Sequence edits to a nanobody modeled against an SH3 domain-containing protein

The target was an SH3 domain-containing protein from Enterobacterales.

Target sequence: MKALIILLLSFSPMISHAEDYCSSVSDKADTERAIIPSSDSGYKVSGKGRAYFYSAPDEKCAIKNLFIIPGDLVNASADYNNYTYIMYFTKDGKDVEGWVKSNQLTPTGTGIGPSDNN

Starting nanobody, numbered sequentially along the chain: QVQLQESGGGLVQSGGSLRLSCAASRNASRIRSMGWYRQAPGNQRELVASIMIDGLIYYVDSVKGRFTISRDIAENTVYLQMNSLNPEDTAVYYCKGIAPPAGYLADYWGKGTQVTVSS

Predicted starting complex, target first:
């Protein structure tokens, strides 16, 4: 009987945090994602409105106040569950990466990746 | 918490080579991307090279063909082989890792290692 009480306490840490959920989704995506070759990595943000970053490929995992806008150029590395993992280079020389909804991205037809990859 | 430790910096003559290493703590196995930034006095820290877990590699134009980034995923270690160094490469080099903590992507930084290229 005391073991059931201990088991109930052990379940709380696994499910009580949104961050634990998103980490679990991210782990699953890391094993199941479809890799985009670097030669096909060039994408632009298309459509209307902001394209928000997600920490995992799930609606519940949006990153507050982190987004790119139509016309922005990015490099994509993987697809999973209608999300695309991308890297975006800011004008001040920083990189930002994360999942973005695939329907907000359009391929440019070539890679924008590193020039040394051929 | 992810901890990053750089090594391999130093003083080298123009035309020389250095190899930088950056090891992440073992308990940070969820690092997605690793890379190198540098900061010269009076400048902002700038990206030098990055390698994503999916194998996409990026170099800033000024180092292409001279620097090579590589990664040992099993050891959570990233390397930067720097060849044909010139004085403009003089900077503090910082290792960067990107990992998802509890539901967000967060940047982690090493303490930096000095690279000095004499003419």
């Amino acid at each position: 009987m005391k073991a059931l009480i201990i088991l109930l306490l052990s379940f709380s840490p696994m499910i009580s945090h949104a961050e634990d959920y998103c980490s679990s989704v991210s782990d699953k995506a890391d094993t199941e994602r479809a890799i985009i070759p670097s030669s096909d990595s060039g994408y632009k943000v298309s459509g209307k409105g902001r394209a928000y970053f997600y920490s995992a490929p799930d609606e519940k995992c949006a990153i507050k106040n982190l987004f790119i806008i139509p016309g922005d150029l990015v490099n994509a590395s993987a697809d999973y569950n209608n999300y695309t993992y991308i890297m975006y280079f800011t004008k001040d020389g920083k990189d930002v990466e994360g999942w973005v909804k695939s329907n907000q991205l359009t391929p440019t037809g070539t890679g924008i990746g590193p020039s040394d990859n051929n | 918490q992810v901890q990053l430790q750089e090594s391999g910096g130093g003083l080298v003559q123009s035309g020389g080579s250095l190899r930088l290493s950056c090891a992440a703590s073992r308990n940070a196995s969820r690092i997605r991307s690793m890379g190198w930034y540098r900061q010269a006095p009076g400048n902002q820290r700038e990206l030098v090279a990055s390698i994503m877990i999916d194998g996409l590699i990026y170099y800033v134009d000024s180092v292409k063909g001279r620097f090579t980034i590589s990664r040992d995923i099993a050891e959570n270690t990233v390397y930067l082989q720097m060849n044909s160094l010139n004085p403009e490469d003089t900077a503090v080099y910082y290792c960067k890792g990107i990992a998802p903590p509890a539901g967000y992507l967060a940047d982690y930084w090493g303490k930096g290692t000095q690279v000095t290229v004499s003419s």

All structures and effects on binding were estimated by computation, and none was tested experimentally.

When R32Y, G103S and L105Y were introduced into the binder, predicted binding weakened sharply. In the parent sequence, R32 of CDR1 had formed a salt bridge with target D30 and a hydrogen bond with target Y85, while G103 and L105 of CDR3 had met target S55. The mutant could not be placed reliably on the target, so the loss could not be traced to any one edit. The starting sequence remained the parent.

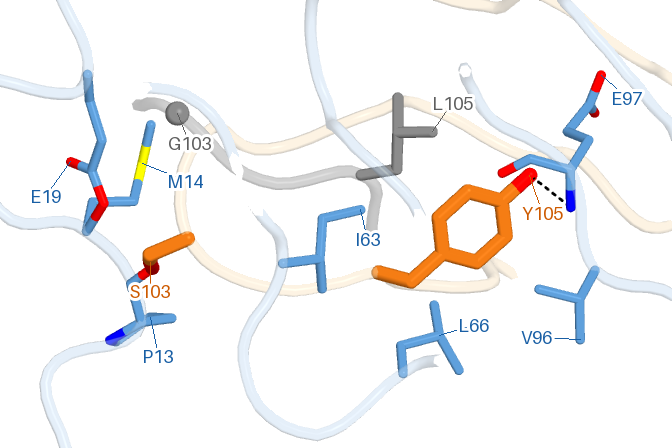
L105Y and G103S near target E19, I63, L66 and V96, with old side chains in gray, new ones in orange and target residues in blue. Only one of the repeated predictions is pictured each time, with dashes for its possible hydrogen bonds; the discussion ignores those that don't recur across predictions.

For predicted binding, R32Y with S33T and I57M was detrimental. Y32 still lay against target Y85 but, being uncharged, gave up the salt bridge to target D30, which binder R30 took over. T33 kept the hydrogen bond to target E97, and M57 stayed peripheral. The framework also lost contacts, including Y37 with target K94 and L47 with the target G93 backbone, which may have contributed. The edits were discarded.

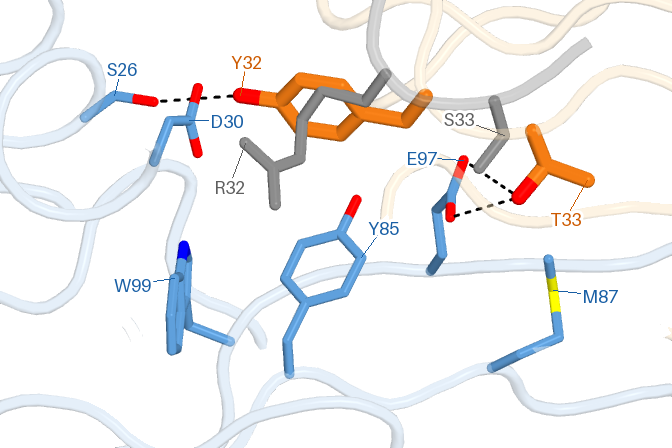
R32Y and S33T with target D30, Y85, M87 and E97.

Binding-wise, the S33G, Y59D and A102L mutant was predicted to be severely impaired. Glycine removed the CDR1 hydroxyl that could bond to target E97, aspartate put a negative charge where Y59 had grazed target D116, and leucine enlarged a CDR3 residue lying against target E19. Any of these might have been costly, but no dependable complex emerged to distinguish them. The parent was kept.

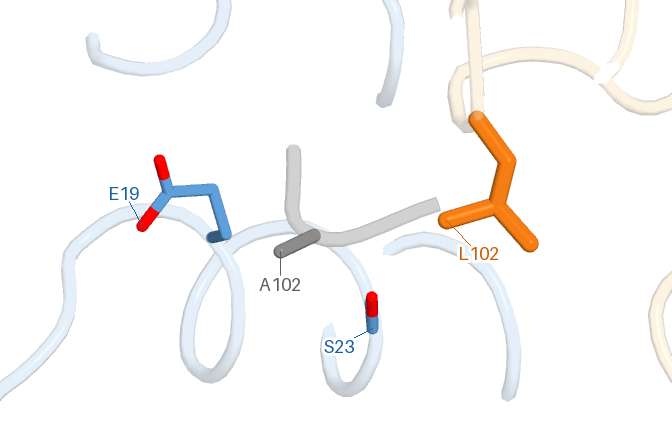
A102L beside target E19 and S23, with the mutant overlaid on the parent's pose.

Under S50A, I98L and P101M, the computed affinity moved strongly upward. In CDR3, I98 had touched only target E97, whereas L98 extended along target D95, V96 and E97. A50 and M101 made only glancing contact. The binder shifted on the target, bringing P100 against target S55 and E97 and the A102 backbone into a hydrogen bond with target E19, although G103 lost its bond to target S55. Removing a rigid proline may have helped the loop settle. This mutant became the parent sequence.

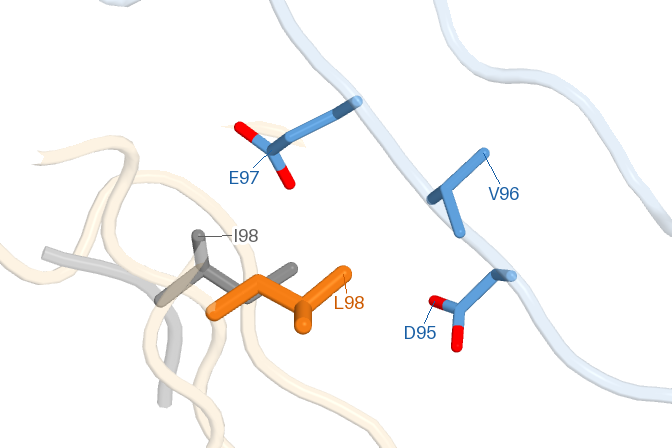
I98L alongside target D95, V96 and E97.

The modeled complex suggested that M52L, I53K and Y104E together left binding about the same. In CDR2, L52 stayed on target Y85 and M87 while trading target S77 for E97, and K53 formed a salt bridge with target D30 where isoleucine had made no lasting contact. Position 104 remained marginal. The new charge pair may have been offset by lost hydrogen bonds from R32 to target Y85 and from K96 to the target D95 backbone. The parent was unchanged.

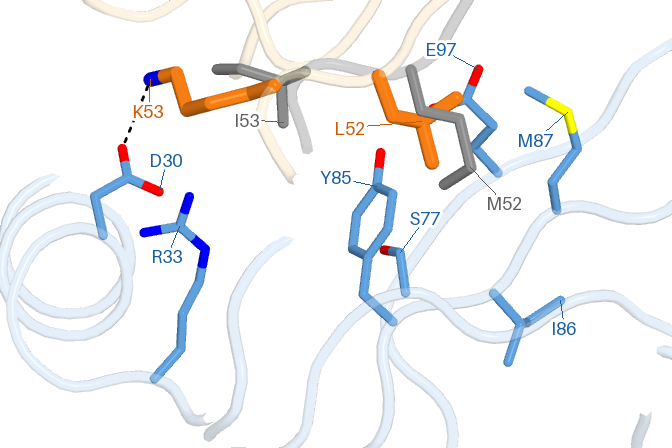
M52L and I53K among target D30, S77, Y85, M87 and E97.

The M52L, A102G and G103T mutant looked, in the model, like a worse binder than the parent. L52 retained only target M87. A102 had rested on target E19 and C22, but glycine, lacking the methyl group, made only a backbone hydrogen bond to target S55. T103 lost the backbone bond that glycine had made with target K64 and merely brushed the surface. Looser packing in both loops was a plausible cause, and the edits were dropped.

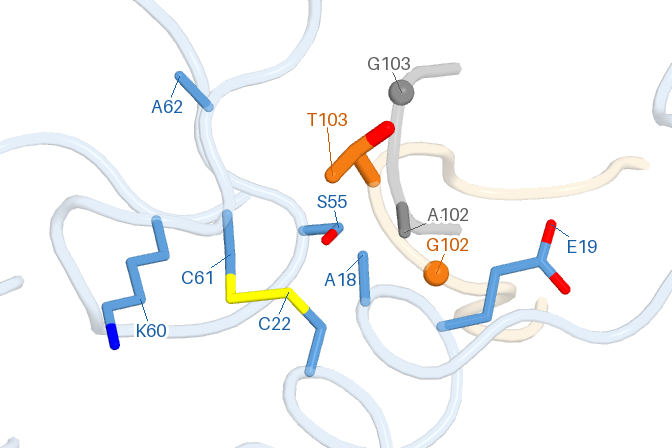
A102G and G103T near target E19, C22, S55 and C61.

With D54G, A102P and L105P introduced, binding was expected to weaken greatly, and no credible binding mode was found. Glycine removed the CDR2 carboxylate that had paired with target R33 and hydrogen-bonded to target S77. The prolines replaced residues packed against target E19 and C22 and against target L66 and V96, respectively. Because proline restricts the backbone and lacks an amide hydrogen, they may also have distorted CDR3. The parent was retained.

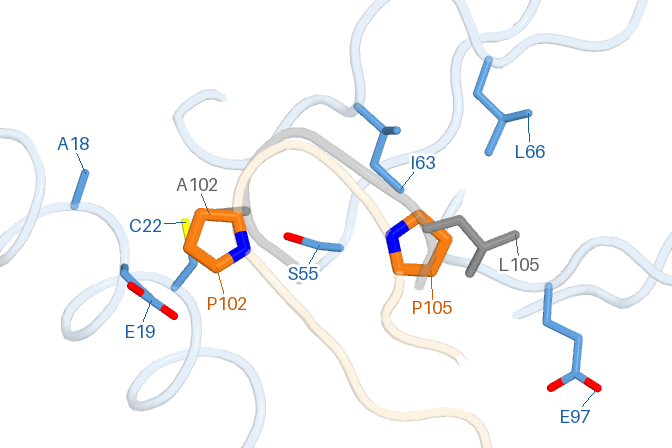
A102P and L105P near target E19, C22, S55 and L66.

For binding to the target, D54E with L98V and L105M was computed to be beneficial. The longer E54 preserved the salt bridge to target R33 and the hydrogen bond to target S77 while adding packing against target R33 and A78, despite approaching the like-charged target D30. V98 contacted only target E97. M105 moved from target L66 and V96 to target S55, I63 and Y85. The greater reach at 54 and the new seat for 105 may both have helped, and all three edits were carried forward.

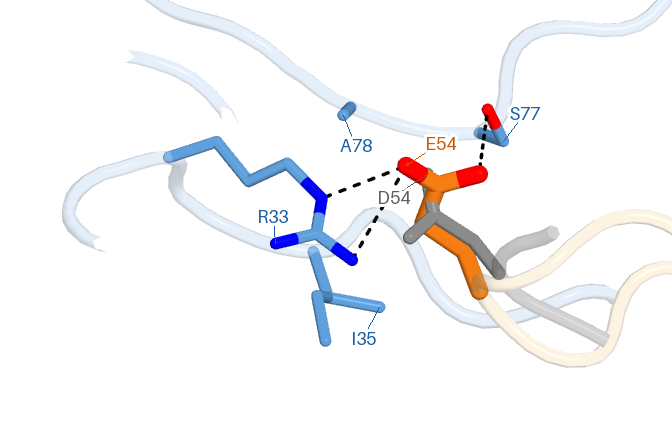
D54E with target R33, I35, S77 and A78.

In predicted binding, the I53L, Y104M and M105I mutant was essentially unchanged. Positions 53 and 104 only skimmed the target before and after, which may explain their tolerance of these uncharged replacements. I105 held target S55 and I63 but not Y85, to which binder R32 regained a hydrogen bond. The parent stayed in place.

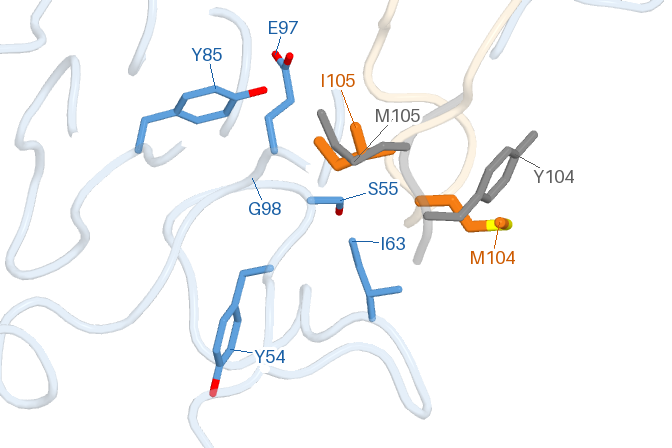
M105I and Y104M near target S55, I63 and Y85.

Under E54D, G103D and M105L, the modeled affinity moved downward. D54 kept its polar bonds to target R33 and S77 but no longer reached target A78. D103 lost the backbone hydrogen bond to target S55 and found no salt bridge, while L105 left target S55 and Y85 and lay on target I63 and E97. The result agreed with a preference for glutamate at 54 and methionine at 105, although G103D confounded the comparison. The mutant was set aside.

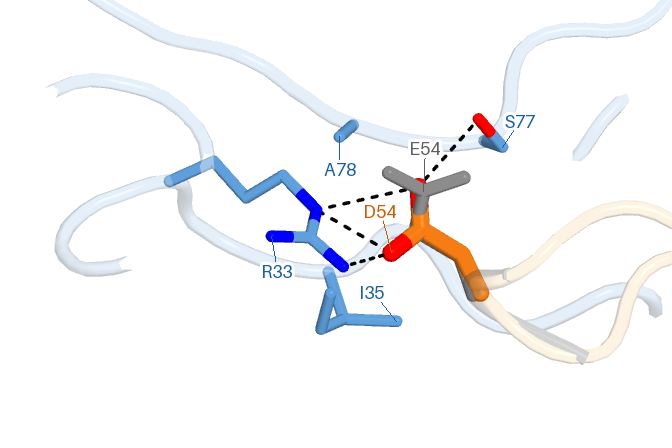
E54D with target R33, I35, S77 and A78.

The model suggested that R30G, R32E and Y59F loosened binding considerably relative to the parent. G30 abandoned the salt bridge to target D27. E32 paired with target R33 but placed a negative charge beside target D30, the arginine's former partner. F59 lost the tyrosine's contact with target N117. The acidic face of this target helix appeared to favor positive charge in CDR1, and the parent was kept.

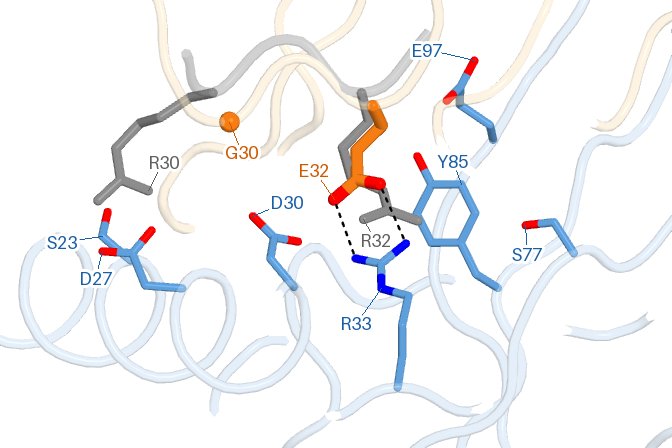
R32E and R30G facing target D27, D30 and R33.

The Y59S, K96Y and V98N mutant looked like a much worse binder in the prediction. In CDR3, Y96 offered target D95 a neutral hydrogen bond in place of a salt bridge, and N98 replaced nonpolar packing on target E97 with a hydrogen bond. S59 fell away from target N117, and framework Y37 lost its bond to target D95. The new polar contacts apparently did not repay the lost charge and packing. None of the edits was retained.

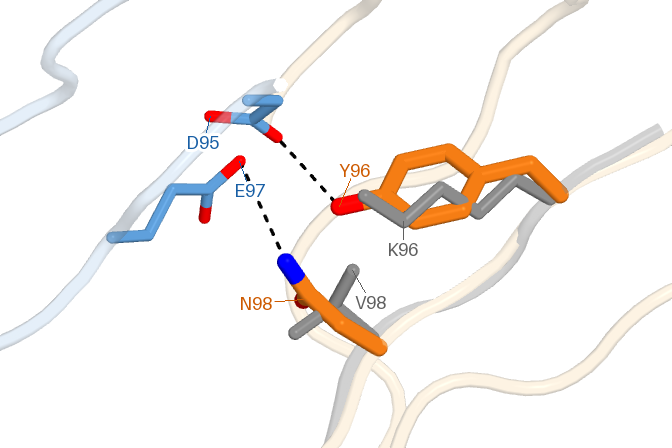
V98N and K96Y opposite target D95 and E97.

When S33Y, M52Y and G103F were introduced, computed binding weakened markedly. Y33 spread over target F89, D95 and E97 but lost the serine's hydrogen bond to target E97, which Y52 now supplied. F103 exchanged a backbone bond to target S55 for packing on target A18. Framework Y37 and L47 lost contacts along target G93 to D95, suggesting that the added rings pushed the binder off this strand. The parent was unchanged.

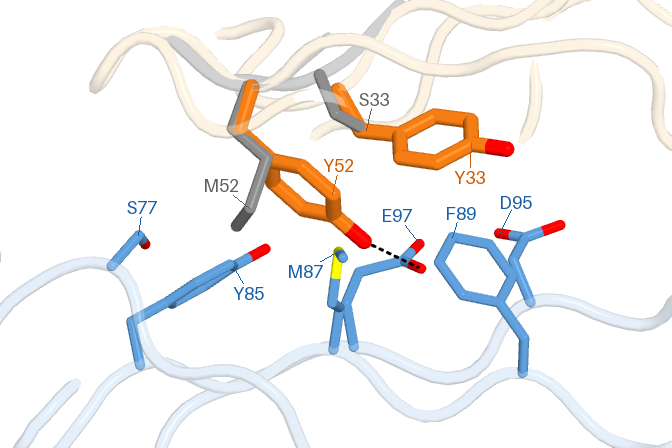
M52Y and S33Y over target Y85, M87, F89 and E97.

For predicted binding, S33T with E54L and L56F was strongly detrimental. L54 still touched target R33 and I35, but a hydrocarbon side chain could form neither the salt bridge to target R33 nor the hydrogen bond to target S77, a likely source of the loss. T33 kept its bond to target E97, and F56 traded target S38 for S41. Framework contacts with target G93 and K94 again disappeared, and the edits were discarded.

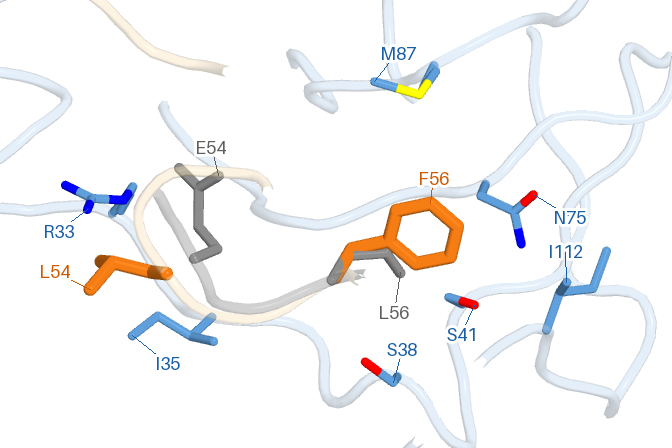
L56F and E54L near target R33, I35, S41 and N75.

Binding-wise, the M52Y, K96G and G103S mutant was modeled as badly impaired. It put a large ring where methionine had fitted against target S77, Y85 and M87, removed the lysine paired with target D95, and added a side chain to the glycine bonded to target S55. The binder's placement was too uncertain to apportion the loss. The parent was retained.

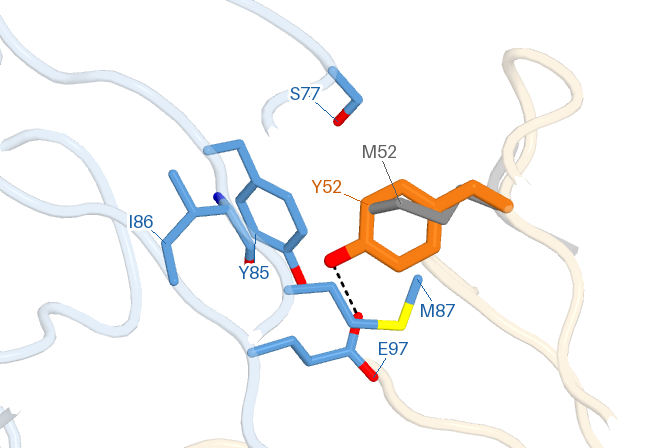
M52Y near target S77, Y85, M87 and E97.

Under M52L, M101V and G103T, the predicted affinity moved upward. L52 stayed on target Y85 and M87 while releasing target S77, V101 made no persistent contact, and T103 settled against target C61. The backbone hydrogen bonds from positions 101 and 103 to target S55 gave way to one from A102. M52L and G103T had earlier fared worse alongside A102G in a different parent, so their effect seemed to depend on context, and the contacts did not fully explain the gain. This mutant became the parent sequence.

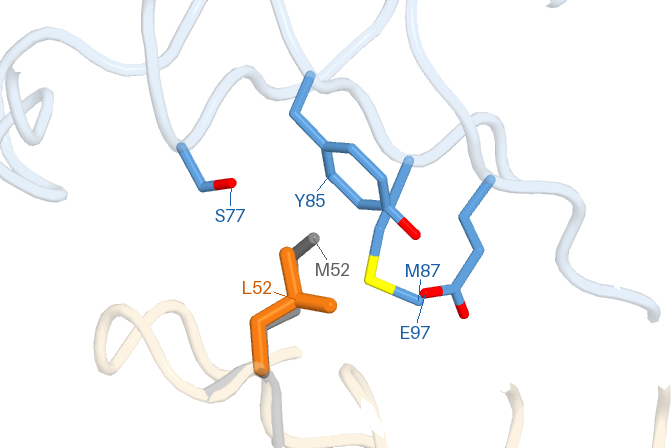
M52L with target S77, Y85, M87 and E97.

The modeled complex indicated that I57P, A102Q and M105Y loosened binding. Q102 added a hydrogen bond to target E19, and Y105 bonded to the target S55 backbone and packed more widely, though no longer on target E97. In CDR2, P57 moved from target N117 to I112, which binder L56 ceased to touch. The contacts gave no clear reason for the decline, although proline may have strained CDR2. The edits were dropped.

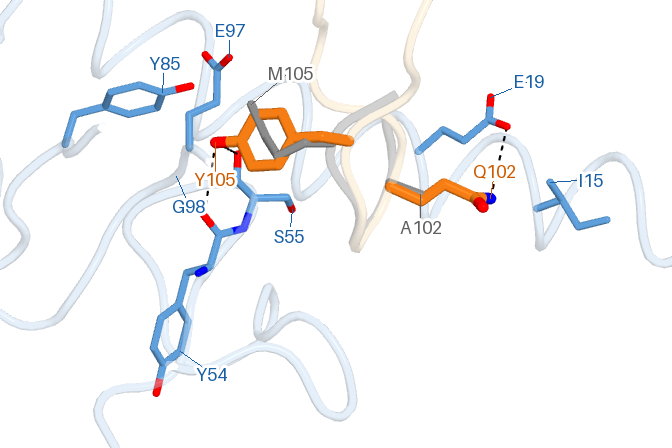
M105Y and A102Q near target E19, S55, Y85 and E97.

The I53E, K96T and Y104V mutant looked, by computation, like a far worse binder than the parent. I53 and Y104 had lain at the fringe of the interface, near target D30 and R33 and near target S55 and I63, respectively. K96 had paired with target D95, making its loss a reasonable suspect, as in earlier mutants, but no reliable complex was available to check this. The parent was kept.

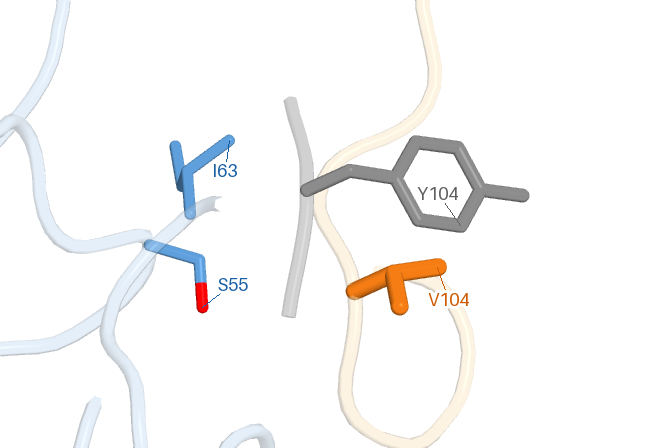
Y104V beside target S55 and I63, with the mutant overlaid on the parent's pose.

With I53D, Y58A and Y59Q introduced, binding was predicted to weaken. D53 gained a salt bridge to target R33 and a hydrogen bond to target S77. However, A58 offered target F89 only a methyl group in place of a ring, Q59 lost target N117, and framework Y37 and L47 lost contacts along target G93 to D95. The reduced packing probably outweighed the polar gains, and the parent stood.

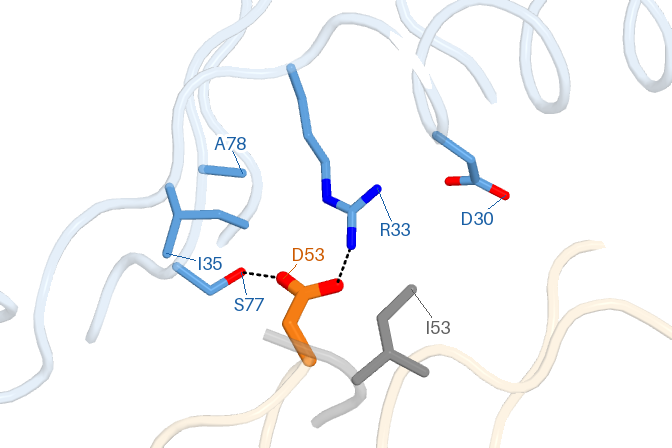
I53D among target D30, R33 and S77.

The best design was therefore the parent established by M52L, M101V and G103T. It differed from the start by S50A, M52L, D54E, I98V, P101V, G103T and L105M, and was predicted to bind far better, with a confidently modeled interface.

Final sequence: QVQLQESGGGLVQSGGSLRLSCAASRNASRIRSMGWYRQAPGNQRELVAAILIEGLIYYVDSVKGRFTISRDIAENTVYLQMNSLNPEDTAVYYCKGVAPVATYMADYWGKGTQVTVSS

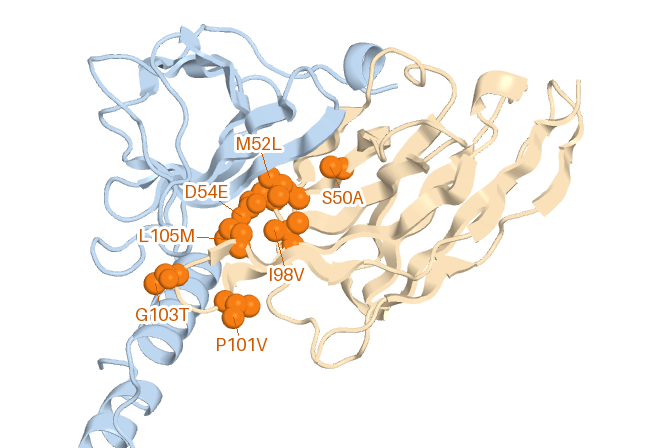
The final complex, with the target in pale blue, the binder in pale orange and side chains that differ from the start as orange spheres.

Because edits were always combined, preferences at single positions remained inferences. The predictions favored complementary charges: binder R30 and R32 opposite target D27 and D30, K96 opposite target D95, and an acid at 54, preferably glutamate, reaching target R33 and S77. They also favored a small hydrogen-bonding serine at 33 against target E97, leucine or methionine at 52 on target Y85 and M87, leucine at 56 by target N75, and tyrosines at 58 and 59 on target F89 and N117. In CDR3, the favored residues were an aliphatic side chain at 98 on target E97, alanine at 102 by target E19 and S55, threonine at 103 on target C61 in the final context, and methionine or isoleucine at 105 by target S55.

The predictions argued against removing those charges, placing aromatic rings at binder positions 33 and 52, or replacing Y59 or A102. Mutants that weakened the hold of framework Y37 and L47 on target G93 to D95 consistently fared worse, and additional hydrogen bonds or salt bridges elsewhere did not by themselves ensure better predicted binding.